# Building a minibinder against the tail of an integrase

Near the end of our target's chain sat a tryptophan, offering a broad aromatic face on a strand beside a helix. The target was a site-specific integrase from Gammaproteobacteria, and the binder had 80 residues.

Target sequence: MAKFAKPAKQAASVMKSLQGTHIRSVGTVRNYEQRLVRITAYLQEHRLGSLREMTPARALEYLRHRAIIVGQKTLDMERQALQAMMQHVTHQLTPGQTLECWR

Starting binder: MSFKDLLKEFKAEDYEYFIVKKSKYPIPAVFYRKEEKDGKELYIFDLFSESNGSYFAIRIRNSSYEEAEKQARELIKEFQ

Predicted complex (target, then binder):
Amino acid sequence: MAKFAKPAKQAASVMKSLQGTHIRSVGTVRNYEQRLVRITAYLQEHRLGSLREMTPARALEYLRHRAIIVGQKTLDMERQALQAMMQHVTHQLTPGQTLECWR
Amino acid sequence: MSFKDLLKEFKAEDYEYFIVKKSKYPIPAVFYRKEEKDGKELYIFDLFSESNGSYFAIRIRNSSYEEAEKQARELIKEFQ
């Protein structure tokens, strides 16, 4: 899909929208950005569109895919990055709606 | 833990609905419960999924039952 920006550019764009208003810690910004790069690469690899076109269903499928590969700590970080983006940037989750995962 | 085992943990009298819908994704159940915290009621719907011993949900919390149910019904459409 040559019409989508590279994963790093898409992640940076989302983080620009989060920074300063919802997330102020430099460490948290870097962590979320790193996770969003991986999530965007997943979407491109599976031909699921751009990062900003994430849906709740696709977010759950990403987490299901990752749960067999990574430990709970990493899975929680990816969940948190998805949650922040979908709540504050794309508004696909309302404040009362949360992604949950556990073992 | 199977879906049946999860239902045993959520006592039937604590749940008003069990909704199992065919979907494009494996969402075998919608669980509902009411919680009370600091004298206030909170209505919770979990669009729940299980895979390989891991549990996933989109959880909806709202102080209004009607709003929580509306949001759950709208989100379920994403999986149909």
């Amino acid at each position: 899909m040559a019409k989508f920006a590279k994963p790093a550019k898409q992640a940076a764009s989302v983080m620009k929208s989060l920074q300063g208003t919802h997330i102020r810690s430099v460490g948290t910004v870097r962590n979320y950005e790193q996770r969003l790069v991986r999530i965007t690469a997943y979407l491109q690899e599976h031909r699921l569109g751009s990062l900003r076109e994430m849906t709740p269903a696709r977010a759950l499928e990403y987490l299901r895919h990752r749960a067999i590969i990574v430990g709970q700590k990493t899975l929680d970080m990816e969940r948190q990055a998805l949650q922040a983006m979908m709540q504050h940037v794309t508004h696909q989750l309302t404040p009362g709606q949360t992604l949950e995962c556990w073992r | 833990m199977s879906f049946k085992d999860l239902l045993k943990e959520f006592k039937a009298e604590d749940y008003e609905y069990f909704i199992v819908k065919k979907s494009k994704y494996p969402i075998p159940a919608v669980f509902y419960r009411k919680e009370e915290k600091d004298g206030k009621e909170l209505y919770i719907f979990d669009l729940f999924s299980e895979s390989n011993g891991s549990y996933f949900a989109i959880r909806i919390r709202n102080s209004s039952y009607e709003e929580a149910e509306k949001q759950a019904r709208e989100l379920i459409k994403e999986f149909q």

Structures and outcomes alike were computed, with each change's effect inferred from a model of the interface rather than measured.

At the start, the binder's fourth strand paired with the target's strand, from G96 to that tryptophan, W102. Other binder side chains met the target helix spanning P56 to I68. Each trial altered the incumbent, the best design so far. All changes below were made in the binder.

## 1. Y55M and R59T

With Y55M and R59T, the modelled complex seemed just as tightly bound, and the incumbent stayed. Both fourth-strand residues kept their backbone hydrogen bonds, and methionine lay against target W102 as tyrosine had. The salt bridge from binder R61 to target E100 disappeared at no evident net cost.

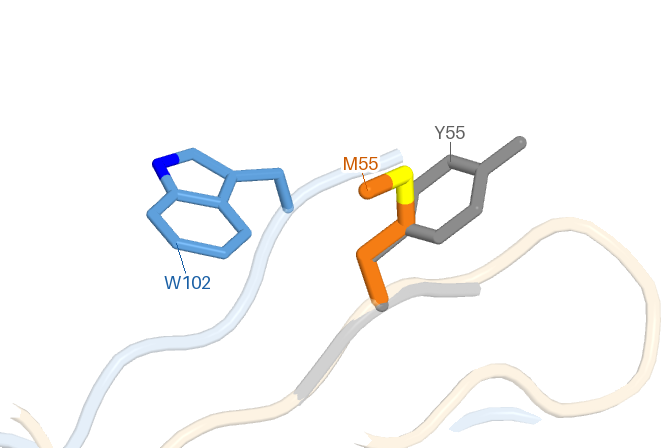
Y55M beside target W102, with the old side chain gray, the new one orange and the target blue. The close-ups each come from a single predicted structure, whose polar contacts are dashed; only those that persist from model to model count as bonds in the text.

## 2. D14L and S54M

The D14L and S54M variant gained predicted affinity and became the incumbent. On the fourth strand, serine had only grazed the target, whereas methionine settled against its A67 and R103. Position 14, on the first strand, made no steady contact either way.

Binder F10 and R59 gained packing on target W102 and E100 respectively, while binder R61 lost its side-chain bonds to target T98 and E100. Methionine's longer, nonpolar reach plausibly helped, although neither change was tested alone.

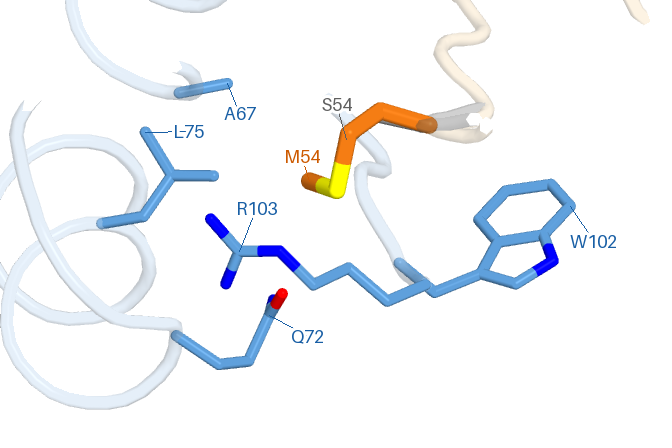
S54M among target A67, W102 and R103.

## 3. F10Y, F48W and Q71V

F10Y, F48W and Q71V together probably made a far worse binder, according to the prediction. The phenylalanines, on the first helix and third strand, had both touched target W102. Q71, on the second helix, had hydrogen-bonded to target Q97, which valine's side chain cannot do. The model could not place the variant reliably, so the cause remained open.

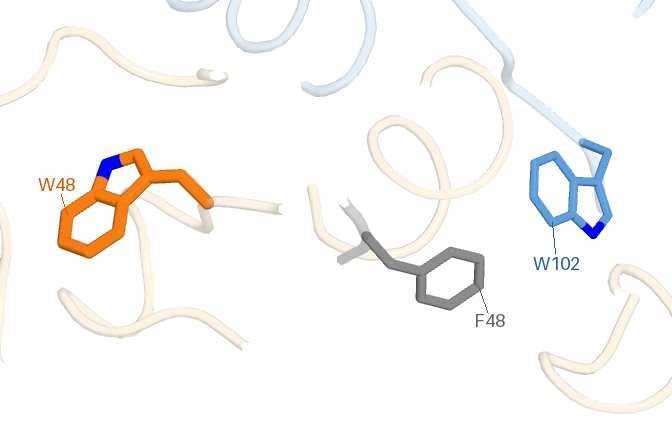
F48W near target W102, with the variant laid onto the earlier design's pose.

## 4. G53D and F79I

Relative to the incumbent, G53D and F79I left the predicted association about the same and were not kept. Loop position 53 still only brushed target R103. On the second helix, isoleucine gave up phenylalanine's packing on target A57 and L60. Binder R61 regained its salt bridge to target E100, perhaps offsetting that loss.

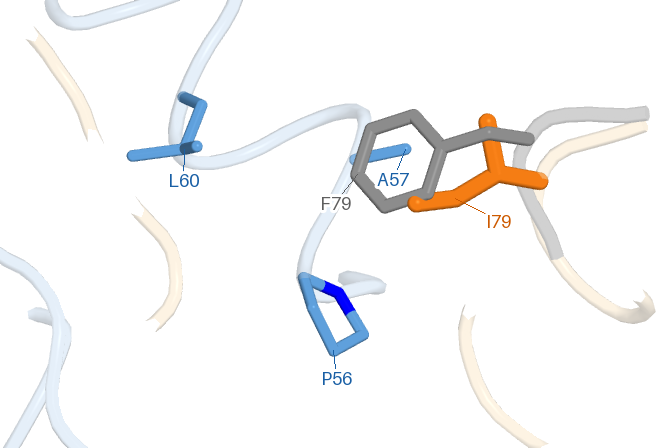
F79I beside target P56, A57 and L60.

## 5. K24A, N52R and F79Y

Under K24A, N52R and F79Y, computed target engagement was comparable, so the incumbent remained. Tyrosine lost target L60 but stayed against target A57 and hydrogen-bonded to its backbone. In the loops, position 24 remained marginal, and arginine only skimmed target I68, where asparagine had nestled. Binder R61 recovered its hydrogen bond to target T98, so gains and losses may have cancelled.

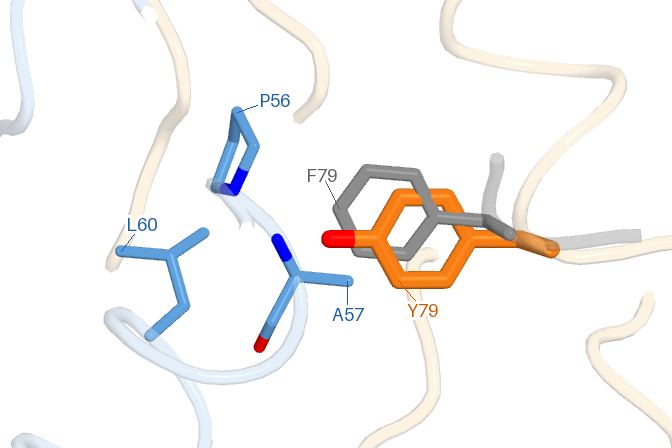
F79Y beside target P56, A57 and L60.

## 6. K24M, Y25H and F48M

With K24M, Y25H and F48M, the complex seemed about as tightly bound in the model, and the changes were dropped. M24 now rested on target L48, R58 and E61. H25 added packing on target A57 and L60 and hydrogen bonds to E61. M48 still met target W102, though binder F10 no longer did. A busier interface, then, brought no predicted advantage.

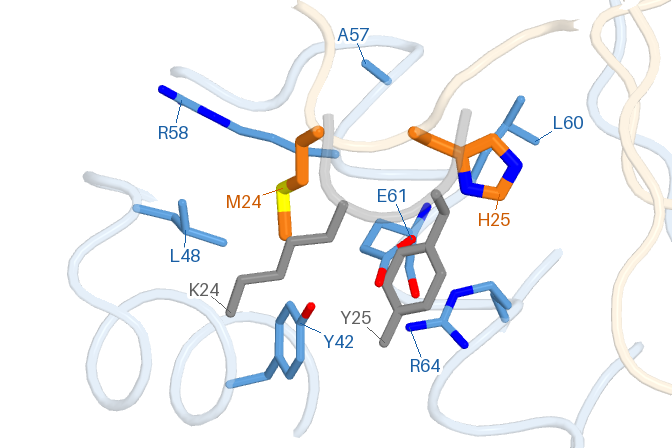
Y25H and K24M near target L48, R58, E61 and R64.

## 7. M54K, Y55W and F56W

The M54K, Y55W and F56W variant lost predicted affinity and was set aside. Both tryptophans preserved their predecessors' fourth-strand contacts, and W56 also reached target L75. Lysine hydrogen-bonded to target Q72 but brought a positive charge close to target R103. Repulsion or crowding by the larger rings might have contributed.

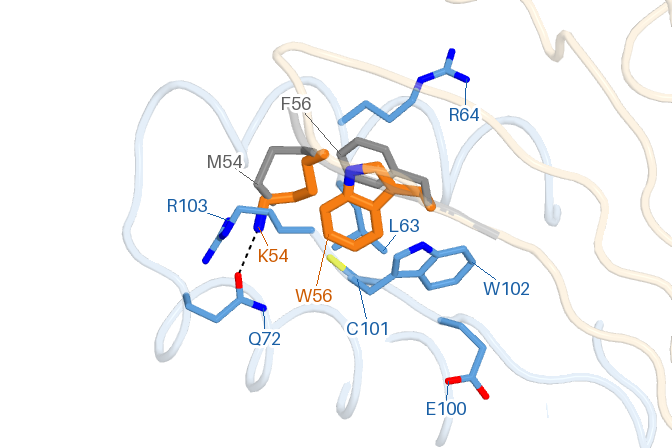
F56W and M54K near target L63, R64, Q72 and R103.

## 8. R59Y and F79Y

R59Y with F79Y was predicted to be a much poorer binder, and neither was retained. Y59 kept arginine's backbone bond to target T98 and its packing on E100, while Y79 again lost target L60. Since F79Y had been tolerated in other company, suspicion fell on removing a positive charge beside the target's acidic E100. Yet R59T had been tolerated in the starting design, so charge alone was an incomplete explanation.

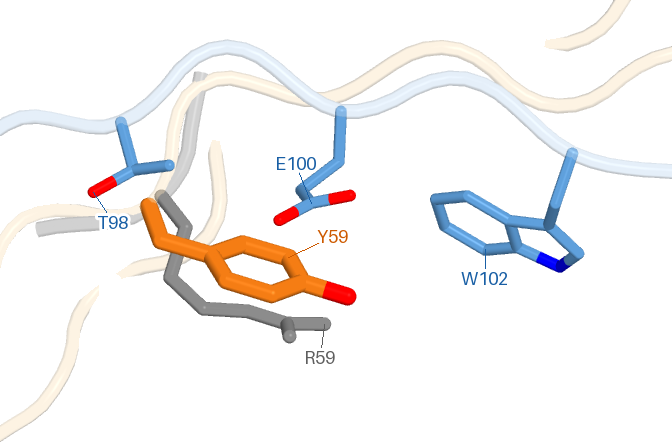
R59Y beside target T98, E100 and W102.

## 9. G53A, Y55L and I60L

Against the incumbent, G53A, Y55L and I60L greatly weakened the predicted association. Y55 had lain against target W102, whereas loop residue G53 and strand residue I60 had hardly met the target. No dependable arrangement of the complex emerged, leaving no new contacts to explain the fall.

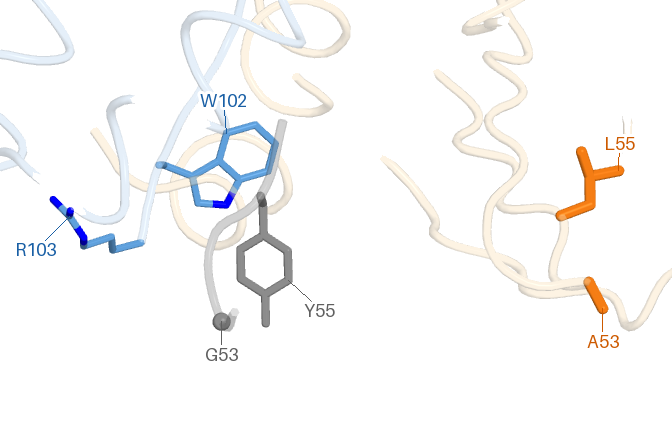
Y55L and G53A near target W102 and R103, with the variant laid onto the earlier design's pose.

## 10. I58T, I60Q and E78K

Computed engagement dropped sharply with I58T, I60Q and E78K. Both I58, on the fourth strand, and E78, on the second helix, had leaned on target P56, and their replacements lost that packing. Q60 gained a hydrogen bond to target Q97. I would infer that this could not make up for uncovering the nonpolar proline ring.

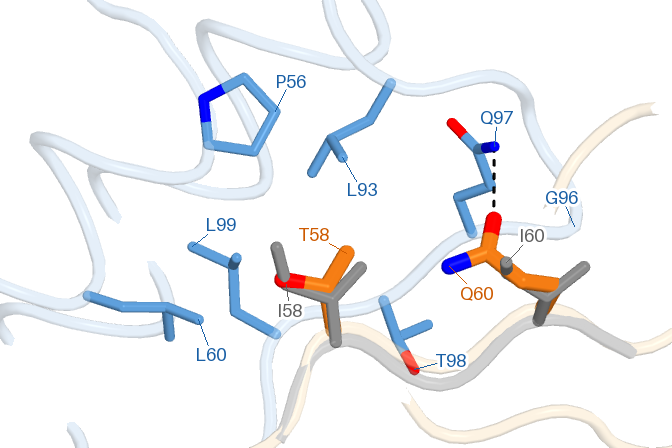
I58T and I60Q near target P56, L60 and Q97.

## 11. Y25F and P26E

With Y25F and P26E, the predicted complex seemed just as tight, leaving the incumbent in place. Phenylalanine kept the loop's packing on target E61 and R64 and added L60. Glutamate found no steady partner, while binder S51 gained a hydrogen bond to target R64. Tyrosine's hydroxyl appeared dispensable here.

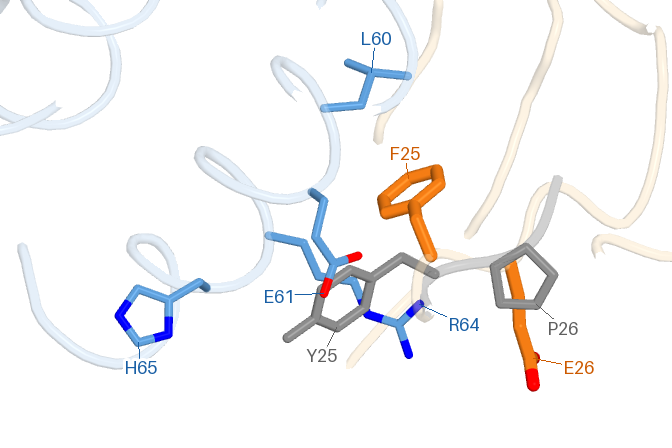
Y25F and P26E near target L60, E61 and R64.

## 12. F10Y, G53L and F79L

The F10Y, G53L and F79L variant suffered a large loss of predicted affinity. Y10 stayed against target W102 and even hydrogen-bonded to it, L53 remained peripheral, and L79 held target A57 but lost L60. These contacts did not clearly explain the loss. Both trials containing F10Y fared badly, although neither isolated it.

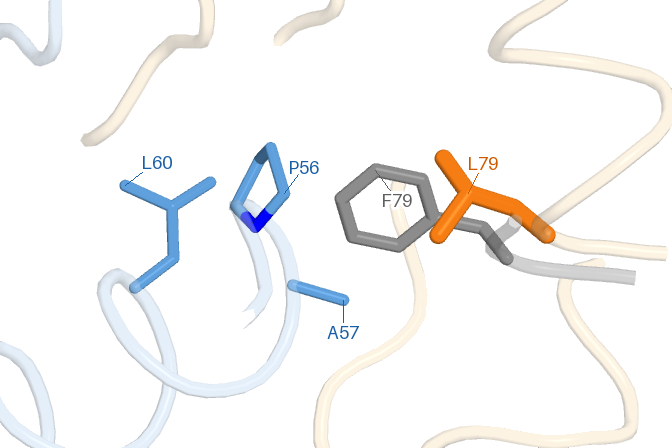
F79L beside target P56, A57 and L60.

## 13. A57I and E78R

A57I with E78R probably gave a far weaker binder, by the model's estimate. Isoleucine kept the strand's backbone bond to target E100 and pressed against W102, which binder F48 then lost. Arginine stayed on target P56 and hydrogen-bonded to Q92. The branched side chain may have crowded out a useful neighbour, though the charge reversal could also have mattered.

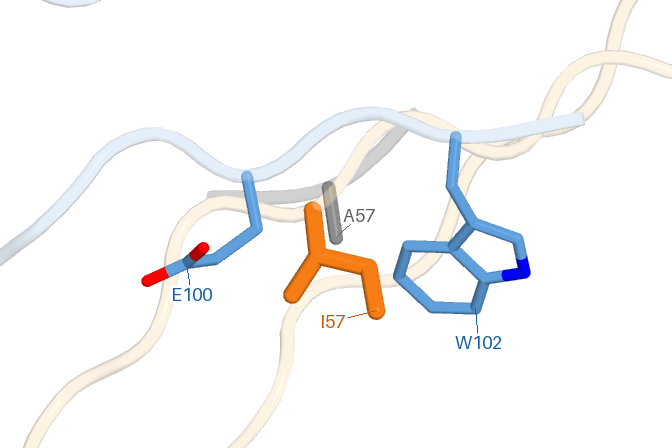
A57I beside target E100 and W102.

## 14. S49L, K70R and L75M

Relative to the incumbent, S49L, K70R and L75M strengthened the predicted association, and all were carried forward. On the third strand, position 49 shifted from grazing target R64 to grazing L60. On the second helix, R70 made no steady contact, and M75 covered target P56 as leucine had. Binder Y25 traded packing on target E61 for a hydrogen bond. Such modest differences did not explain the gain, though a subtler improvement in fit was possible.

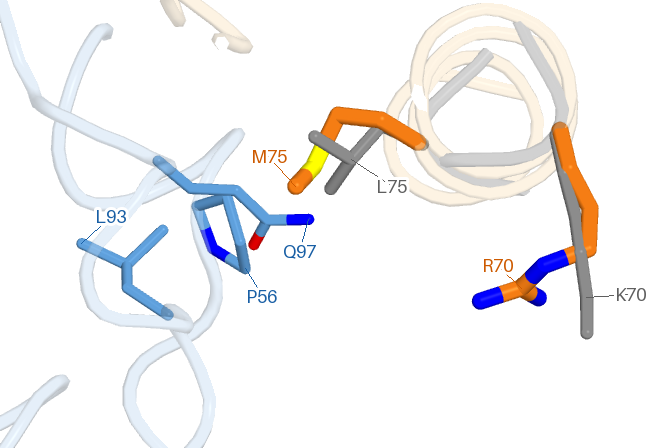
L75M and K70R, with target P56, L93 and Q97.

## 15. I58Q, R59L and Q71S

Predicted engagement was greatly reduced by I58Q, R59L and Q71S, and the new incumbent stood. I58 had covered target P56 and L60, R59 had lain along E100, and Q71 had bonded to Q97. The variant's position was too uncertain to read contacts from. As in trial 10, a polar residue at 58 may have suited that nonpolar patch poorly.

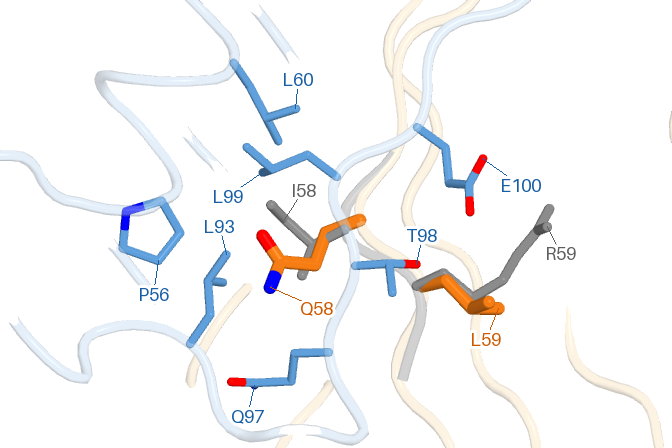
I58Q and R59L near target P56, L60, T98 and E100.

## 16. Y17A and A57V

With Y17A and A57V, the modelled complex seemed more loosely bound. Valine kept alanine's contacts with target E100 and W102, and position 17, on the first strand, had no steady contact before or after. Extra bulk at 57 was again suspect, but removing the tyrosine might instead have unsettled the binder's fold.

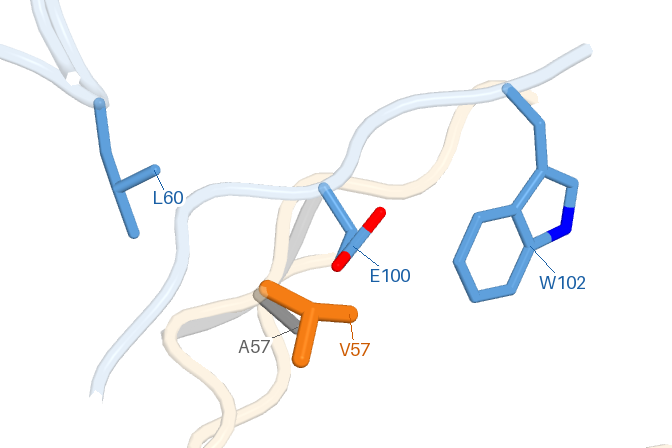
A57V near target L60, E100 and W102.

## 17. Y55L, F56Y and E78D

The Y55L, F56Y and E78D variant lost predicted affinity and was not adopted. L55 still met target W102, and Y56 still sat among target L63, R64, A67 and C101. D78 stayed on target P56 and added a hydrogen bond to the backbone of target A57. Binder R59 reached target W102 as F10 let go. A hydroxyl may have been unwelcome in the largely nonpolar site around position 56, but the contacts singled out no cause.

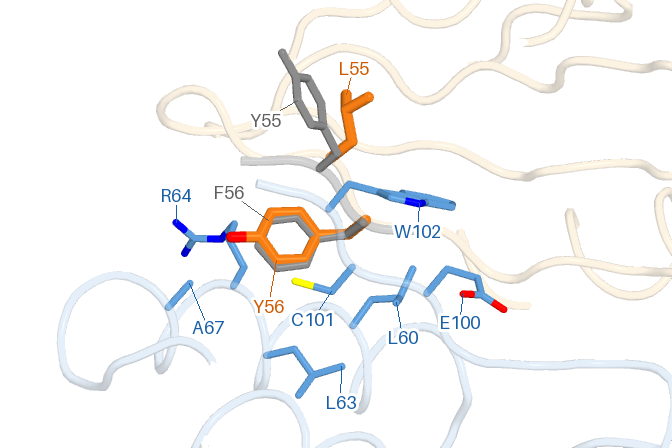
F56Y and Y55L among target L63, R64, A67 and W102.

## What this target wants

The best design came from trial 14. It carried D14L, S49L, S54M, K70R and L75M, and was predicted to bind better than the start, with a confidently modelled interface.

Final binder: MSFKDLLKEFKAELYEYFIVKKSKYPIPAVFYRKEEKDGKELYIFDLFLESNGMYFAIRIRNSSYEEAERQAREMIKEFQ

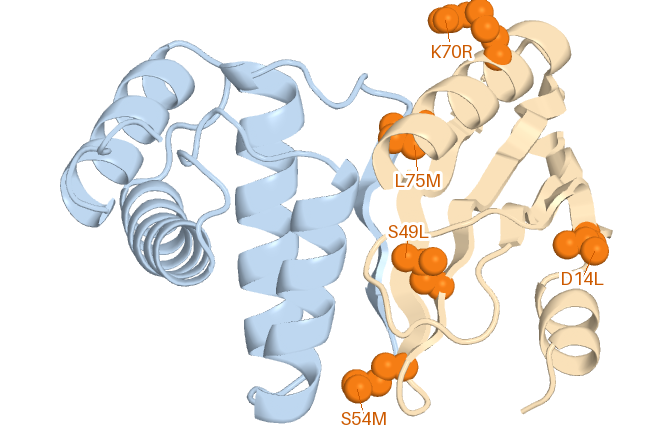
The final complex, with the target pale blue, the binder pale orange and side chains differing from the start as orange spheres.

The predictions favored a paired strand, with binder positions 55, 57, 59 and 61 bonding to the backbone of target W102, E100, T98 and G96. Around target W102, they favored binder F10, F48, Y55 and a small A57, with methionine tolerated at 48 or 55.

Along the target helix, they favored nonpolar cover from binder M54, F56, I58, M75 and F79, though 79 allowed some variation. Binder position 25 accepted several rings. Binder R59, Q71 and E78 seemed worth keeping, beside target E100, Q97 and P56 respectively.

The predictions disfavored designs with tyrosine at binder position 10, lysine at 54, leucine at 55, enlarged side chains at 56 or 57, polar ones at 58, or positive charge at 78. Because changes always came in groups, each warning remained an inference.